Side-chain swaps in a minibinder against a bacterial collagen-like protein

The target is a bacterial collagen-like protein, or possibly one domain of it: MAGPPGAAGPQGPQGEPGPAGAQGIQGPIGPQGLPGGVLAFADFYALMPPNNAVPVAPGSDVDFPNDGPNGGAQIFRTGADTFNLSAIGVYQVLFQVGVDEAGQLVLTLNSGAGATELAYTVVGRATGTSQIVGLALVQTSVVNSILTVRNPASEPTALTITPLAGGTESVSAHLVITRLA

The starting binder: SEKDKQLLKIMKRVYKRVQRRLRRFQRQLKADPGDKVAAKYIAILEEYLVILKEEMEKQEAKIARQQ

Here is the predicted structure of the unmutated complex.
Amino acid sequence: MAGPPGAAGPQGPQGEPGPAGAQGIQGPIGPQGLPGGVLAFADFYALMPPNNAVPVAPGSDVDFPNDGPNGGAQIFRTGADTFNLSAIGVYQVLFQVGVDEAGQLVLTLNSGAGATELAYTVVGRATGTSQIVGLALVQTSVVNSILTVRNPASEPTALTITPLAGGTESVSAHLVITRLA
Amino acid sequence: SEKDKQLLKIMKRVYKRVQRRLRRFQRQLKADPGDKVAAKYIAILEEYLVILKEEMEKQEAKIARQQ
């Protein structure tokens, strides 16, 4: 069987219907289902300190300069704050960033002509020190599209990525990207 | 550029804010030397200030090159 053990087939059909007229021929087996996992994945992260000591100005990006677990080799960091989505596809993007100020974060995508803020991905908080968490699907149209997490250019203030929140342990920030299609 | 100068102003403001937070935890630790939470916060904030100072120096040099 090609590919990994694919998605397990559904539980067999609910008990057979009672006999009624002849059942038609079993149709051909459909194509192999998609593999049970995702096509690629990566976790990029920051530790505060030392990461993100410079406040993130409007129009600037959050750093996730460390590589966590990854697979599929289609999602990789190209700089402290830039991430290559090498295949044309659909990506689930999850980020979590603690900030000291009220503010917003947005995803940007650069398809070769410069980064564009993806307005439908804006998330934020109106209160002081807390996490901004974003989750969105991003569809790419060119190979090697570049994704970032940005303080929107229209915002009036920079964001301080907090080294302390709520407890005694240093905080982390994460950008987790998973290719679904 | 004007954005680079504005960023430096913001970095300086953050530096002072972090210094004030650091001084508060230092006083707290002095009042209770067994306060492990305050000691941990002091260590984290001291590292943050060192890094931020280095970055501010880089930003100043960048602005100076732009004339």

All structures and binding effects here are computed predictions, not measurements.

Trial 1. Is Y41N/L52F predicted to make a better or a worse binder than the parent, meaning the best design so far, here the starting one? On the binder's second helix, Y41 rests against target L164, G167 and T168 and hydrogen-bonds to the G167 backbone, while L52 only grazes target A53, V54 and P55. Prediction: A far worse binder. The variant cannot be placed on the target with confidence, so there are no new contacts to read, and either swap could be responsible.

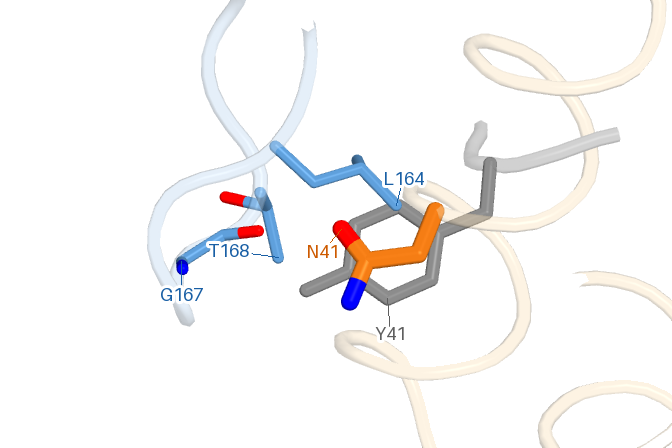
Y41N beside target L164, G167 and T168, with the old side chain in gray, the new one in orange and target residues in blue. Each close-up shows one of several predicted models, with close polar atoms joined by dashes; the text goes by what most predictions agree on, which may be fewer bonds.

Trial 2. Is Y41K/Y48W predicted to bind less or more avidly than the parent? Binder Y41 lies against target L164, G167 and T168, and Y48, two turns along the helix, touches target A53 and hydrogen-bonds to its backbone. Prediction: More avidly, and this becomes the parent. K41 hardly reaches the target, but W48 keeps both links to A53 and adds target T160 and P163. Binder L52 also settles against target V54. The larger ring plausibly helps by spanning two target loops, though the swaps are not tested separately.

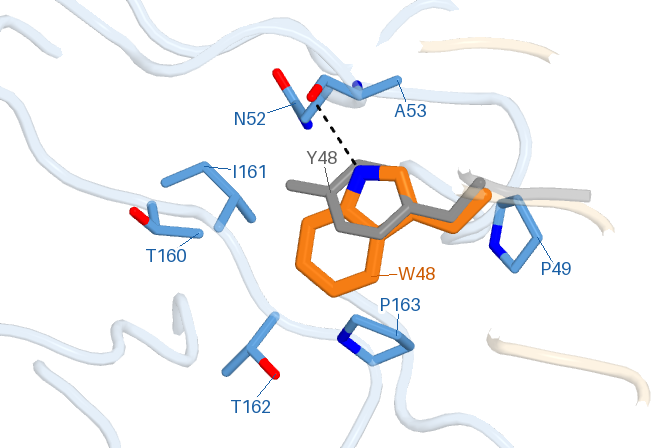
Y48W among target residues including A53, T160 and P163.

Trial 3. Relative to the parent, is I44L modelled as a tighter or a looser binder? I44, on the binder's second helix, sits against target P163 and S170. Prediction: Neither; computed affinity is about the same, and the parent stays. Leucine keeps P163 and trades S170 for target P49 and T168. Elsewhere, binder R21 meets target L164, while binder K40 loses its salt bridge to target E169. The gains and losses may simply cancel, with room here for either of these equally sized hydrophobic side chains.

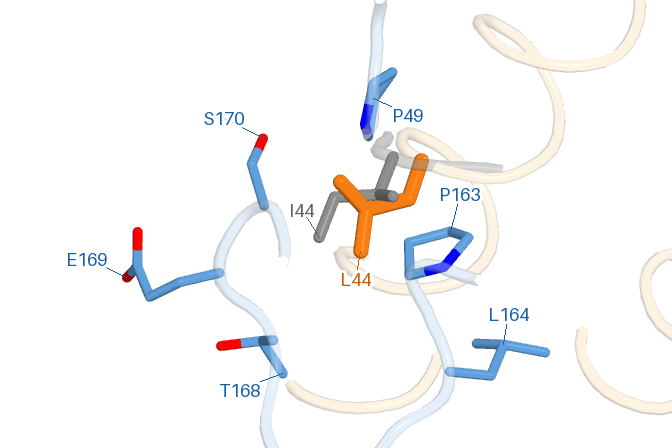
I44L with nearby target P49, P163, T168 and S170.

Trial 4. Is W48I expected to turn the parent into a better or a worse binder? Binder W48 contacts target A53, T160 and P163 and forms a hydrogen bond with the A53 backbone. Prediction: A much worse binder, so W48 stays. Isoleucine touches only target P49 and P163, and the salt bridge from binder K40 to target E169 goes too. Being hydrophobic is apparently not enough here: isoleucine has neither the broad ring nor the side-chain hydrogen-bond donor that tryptophan and tyrosine offer.

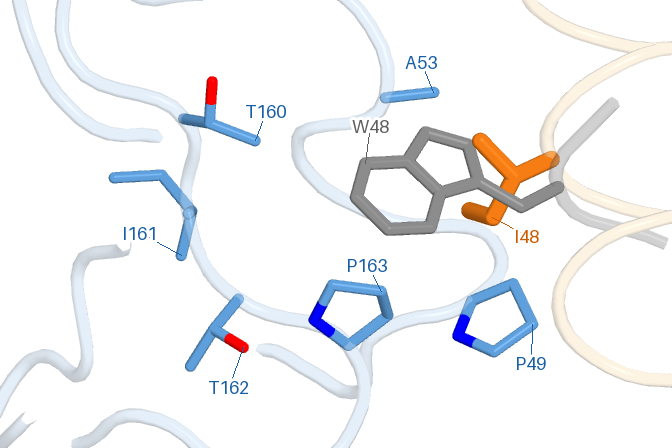
W48I with target P49, A53, T160 and P163 around it.

Trial 5. Is predicted binding less or more avid with L45F/E55Y? Both positions are on the binder's second helix, where L45 leans on target L164 and E55 on target V54. Prediction: Less avid, and the pair is dropped. F45 and Y55 keep the same partners and find no new ones, so the contacts do not explain the decline. The rings may add bulk without improving the fit, but the cost cannot be assigned to either one.

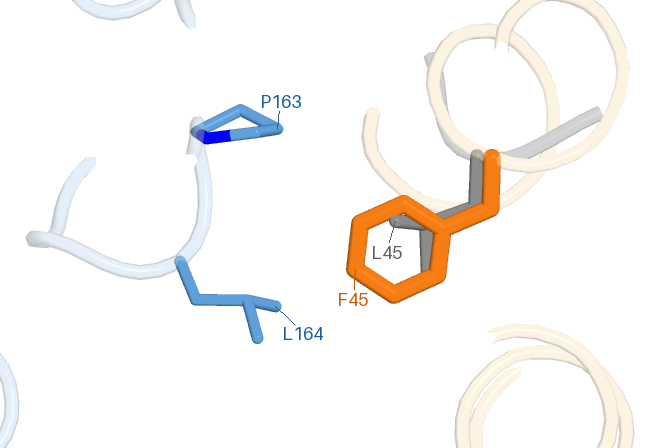
L45F next to target P163 and L164.

Trial 6. Does L52V tighten or loosen the parent's modelled hold? L52, on the binder's second helix, lies against target V54. Prediction: It loosens it greatly, and leucine is kept. No reliable bound arrangement emerges, so any explanation is tentative. Valine is shorter and branches close to the backbone, which makes it less comfortable in a helix. The position may depend on leucine's particular reach and shape, whether for meeting V54 or for supporting the binder's own fold.

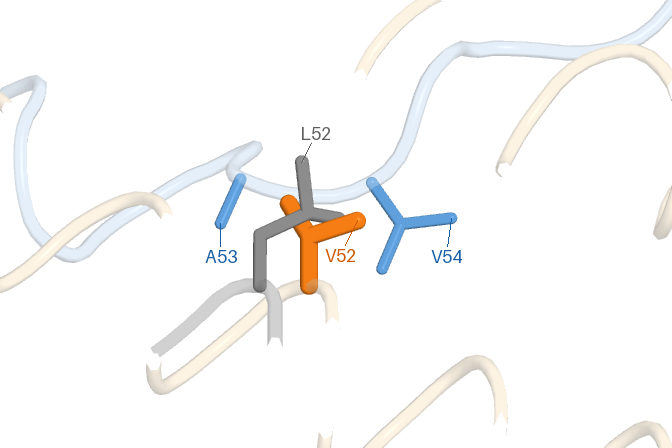
L52V facing target A53 and V54.

Trial 7. Is the binder predicted to be better or worse with I10D? I10 sits on the binder's first helix, in contact with target P55 and A158. Prediction: A far better binder, and the new parent, carrying I10D/Y41K/Y48W. Aspartate touches the same two residues, and binder V14 gains a contact with target T160. D10 shows no salt bridge or hydrogen bond to the target, so the contacts explain little of so large a gain. One possibility is that this spot is partly exposed to water and suits a small charged side chain more than an oily one.

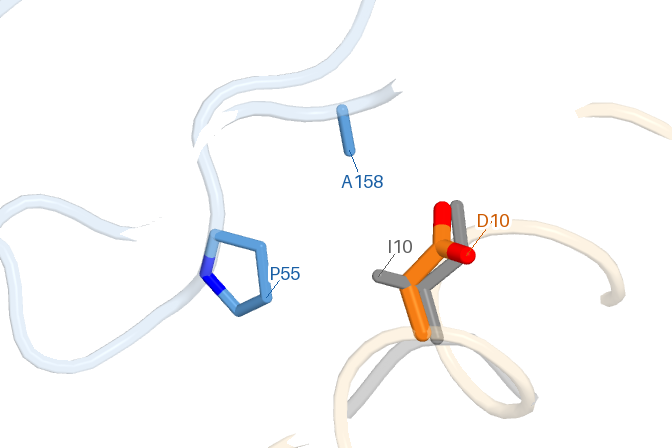
I10D alongside target P55 and A158.

Trial 8. Is D10F expected to bind the target less or more avidly than this new parent? It replaces the binder aspartate that touches target P55 and A158 with an aromatic ring. Prediction: Less avidly, so D10 remains. F10 keeps both partners and also reaches target E101, but three contacts vanish elsewhere: binder L7 with target V54, binder V14 with target P55, and binder I44 with target P163. The ring may nudge the whole binder out of position, on top of removing a charge that seems useful.

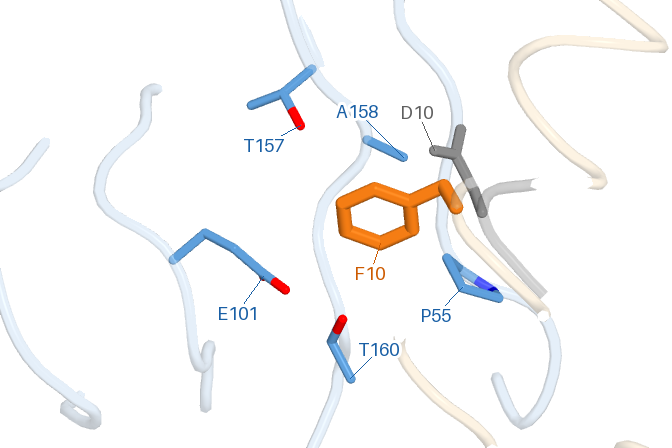
D10F near target P55, E101 and A158.

Trial 9. Compared with the parent, is R13K computed to be tighter or looser? R13 is on the binder's first helix and has no lasting contact with the target. Prediction: Neither; modelled affinity roughly matches, and the parent is unchanged. Lysine finds no steady partner either. Exchanging one long, positively charged side chain for another probably matters little when neither engages the target.

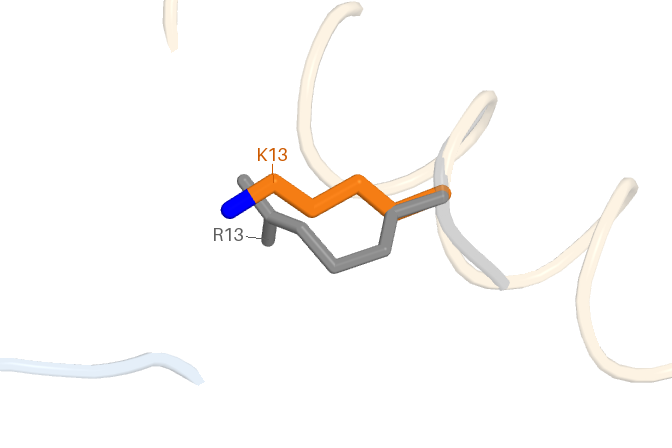
R13K, with no target residue near enough to be drawn.

Trial 10. Is D10F/W48Y expected to give a better or a worse binder? In the parent, D10 meets target P55 and A158, while W48 now nestles against target M48, A53, T160 and T162 and hydrogen-bonds to the A53 backbone. Prediction: A worse binder, and neither swap is kept. F10 again adds target E101, and Y48 touches just target A53 and P163, without the hydrogen bond. Binder I44 gains target L164, but binder L7 and V14 lose target V54 and P55, and binder R21 loses its salt bridge to target D100. Since D10F is already unfavorable alone, tyrosine's share is unclear.

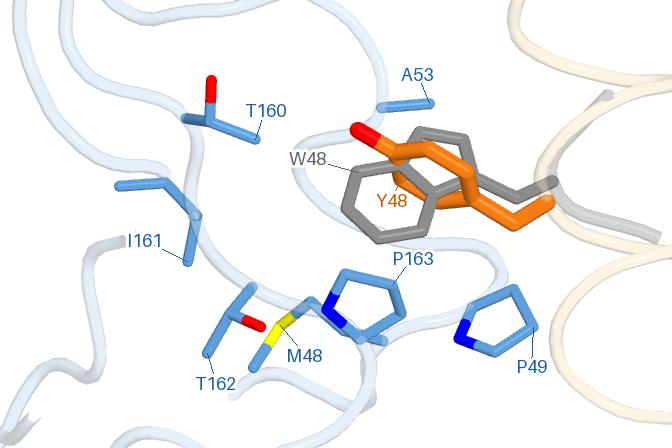
W48Y amid target M48, A53, T160, T162 and P163.

Trial 11. Is I44L/W48K predicted to bind less or more avidly than the parent? Binder I44 rests on target P163, and binder W48 covers target M48, A53, T160 and T162, with its hydrogen bond to A53. Prediction: Far less avidly, so the parent stands. L44 shifts to target P49 and S170, and K48 makes only a hydrogen bond to the backbone of target I161. I44L alone is about neutral in an earlier parent, which points to W48K as the likelier cause. A thin, flexible lysine presumably cannot replace the ring's broad surface.

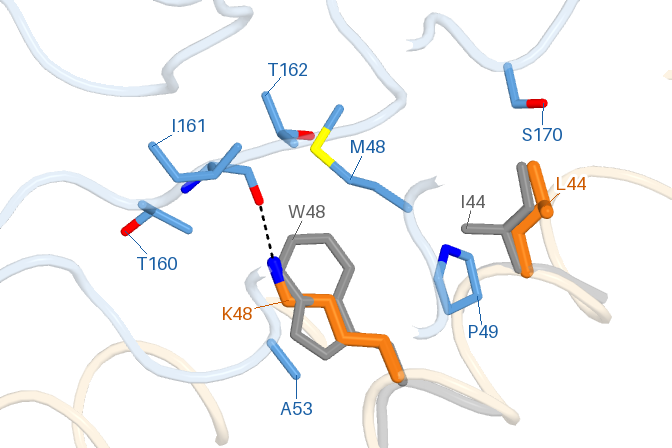
I44L/W48K with target residues including P49, A53, I161 and S170.

Trial 12. Is R17G/V37H modelled as a tighter or a looser binder than the parent? R17, on the binder's first helix, forms salt bridges with target D100 and E101 and a hydrogen bond with target T160. V37, on its second helix, touches target T168. Prediction: Looser, and the pair is set aside. H37 keeps the T168 contact and adds a hydrogen bond to it, but G17 holds on to nothing. Losing arginine's charge pairing probably outweighs anything histidine adds, and glycine may also weaken the helix, though neither swap is tested alone.

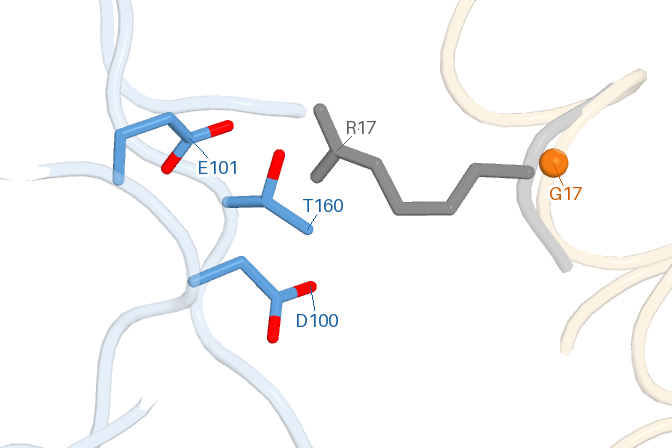
R17G opposite target D100, E101 and T160.

Trial 13. Is V37G expected to make the binder better or worse? It removes the side chain that binder V37 lays against target T168. Prediction: Neither; it stays comparable, and the parent keeps valine. Glycine only brushes T168, which suggests that this contact contributes little. Such tolerance at position 37 also fits the idea that R17G is the costly half of the previous trial.

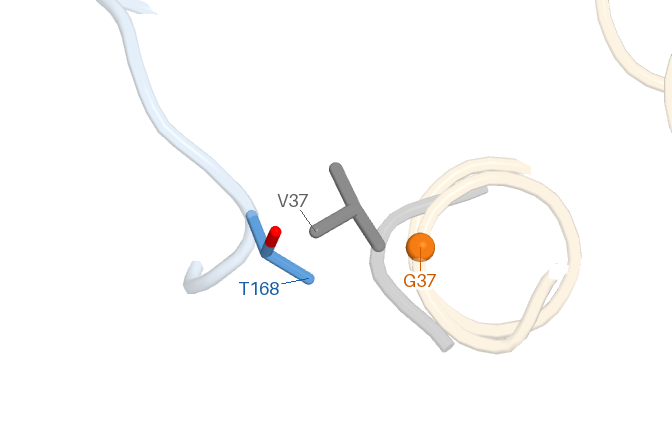
V37G beside target T168.

Trial 14. Is the D10M variant predicted to hold the target less or more avidly? Here a flexible, nonpolar methionine replaces the binder aspartate next to target P55 and A158. Prediction: Less avidly, and aspartate stays. M10 keeps A158 but loses P55. That loss is unlikely to be the whole story, because isoleucine and phenylalanine both touch P55 and also trail aspartate. A preference for a small polar or negatively charged side chain would fit all three comparisons.

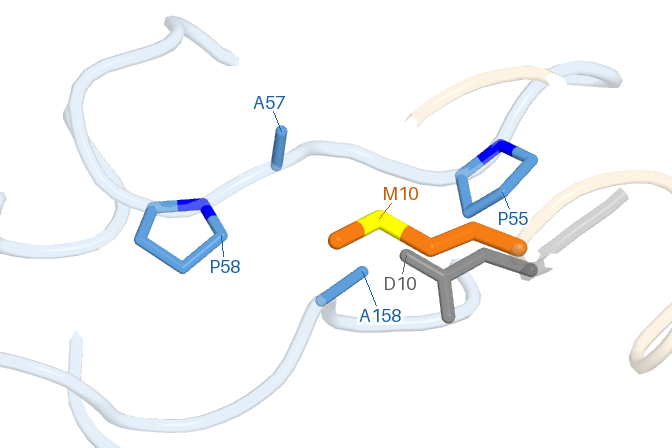
D10M with target P55, A57, P58 and A158.

Trial 15. Against the parent, is computed binding tighter or looser with R17G/L52R? Binder R17 pairs with target D100 and E101 and hydrogen-bonds to target T160, while binder L52 sits on target V54. Prediction: Much looser, so neither swap carries forward. G17 loses the arginine's contacts, and R52 leaves V54 to touch target A53 and bond to its backbone. Binder W48 gives up its own A53 hydrogen bond and its contact with target T160, picking up target P49, P50 and N51, and binder I51 loses A53. R52 may be displacing the tryptophan, compounding the missing salt bridges.

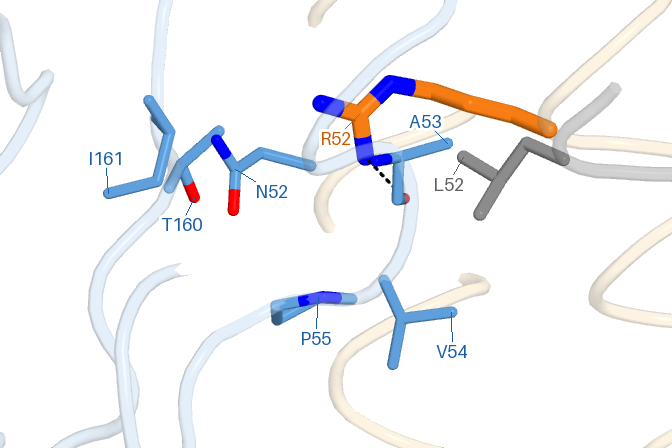
L52R near target residues including A53, V54 and T160.

Trial 16. Is D10L/K40M predicted to leave the binder better or worse off? Binder D10 touches target P55 and A158. K40, on the binder's second helix, lies along target T168 and forms a salt bridge with target E169. Prediction: Far worse, and the parent is retained. L10 keeps only A158, and M40 keeps T168 but has no charge to pair with E169. Another oily residue at position 10 probably hurts. The lost salt bridge may add to that, although it also disappears in trial 3 at no net cost.

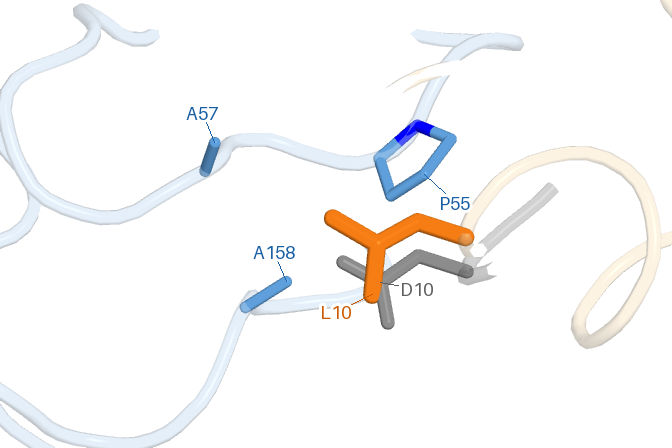
D10L next to target P55, A57 and A158.

Trial 17. Is L52F/E55D expected to be a less or a more avid binder than the parent? Binder L52 and E55, about a helical turn apart, both press on target V54. Prediction: Far less avid, and the parent stays. F52 spreads over target A53, V54 and P55, and D55 still reaches V54, but binder L7 loses its hold on that residue. The ring may crowd this patch, which would fit the poor result of the other L52F variant, in trial 1. Both include a second swap, however, so phenylalanine's role remains an inference.

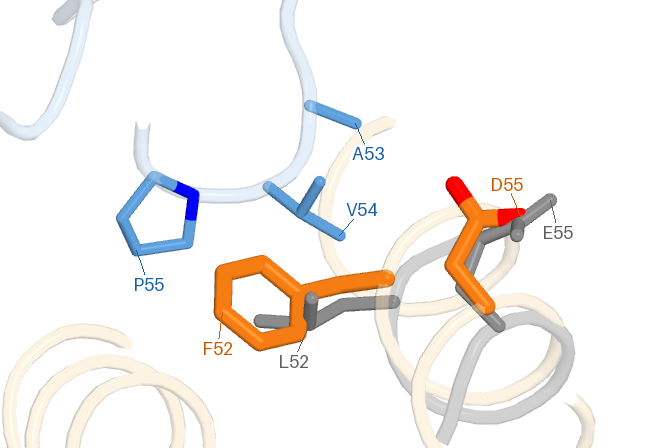
L52F/E55D facing target A53, V54 and P55.

The best design overall is I10D/Y41K/Y48W, predicted to bind far better than the starting binder: SEKDKQLLKDMKRVYKRVQRRLRRFQRQLKADPGDKVAAKKIAILEEWLVILKEEMEKQEAKIARQQ

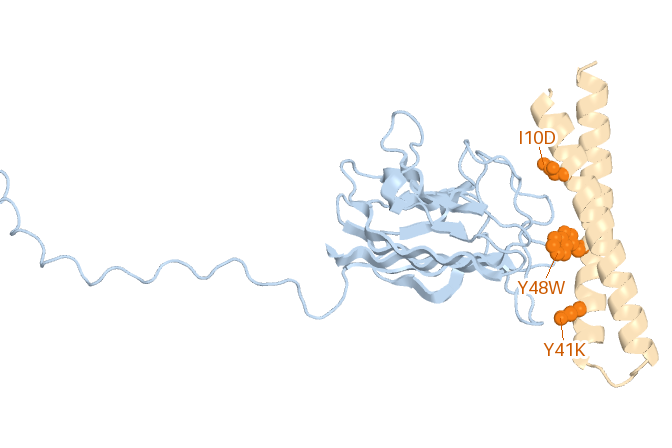
The final complex, with the target in pale blue, the binder in pale orange and side chains that differ from the start as orange spheres.

So what does this target want from a binder? The predictions favor two helices laid across its loops, with a large aromatic hydrogen-bond donor at binder position 48. Tryptophan there bonds to the backbone of target A53 while reaching the loop around target T160. They also favor aspartate at binder position 10, beside target P55 and A158, and leucine at 52, against target V54. Binder R17 and R21 supply positive charge to the target's acidic D100 and E101 patch, and R17 looks worth keeping, though it is only ever changed alongside another swap.

The predictions argue against hydrophobic residues at binder position 10, losing the ring at 48 and replacing L52 with valine. Variants with phenylalanine or arginine at 52, or with added rings at both 45 and 55, also fare poorly, although these all involve paired swaps. Lysine at 13, glycine at 37 and leucine at 44 appear tolerated, and the best design manages without tyrosine at 41. Extra contacts at one position are a poor guide to predicted affinity, because a side chain that touches more of the target can cost its neighbors their own contacts.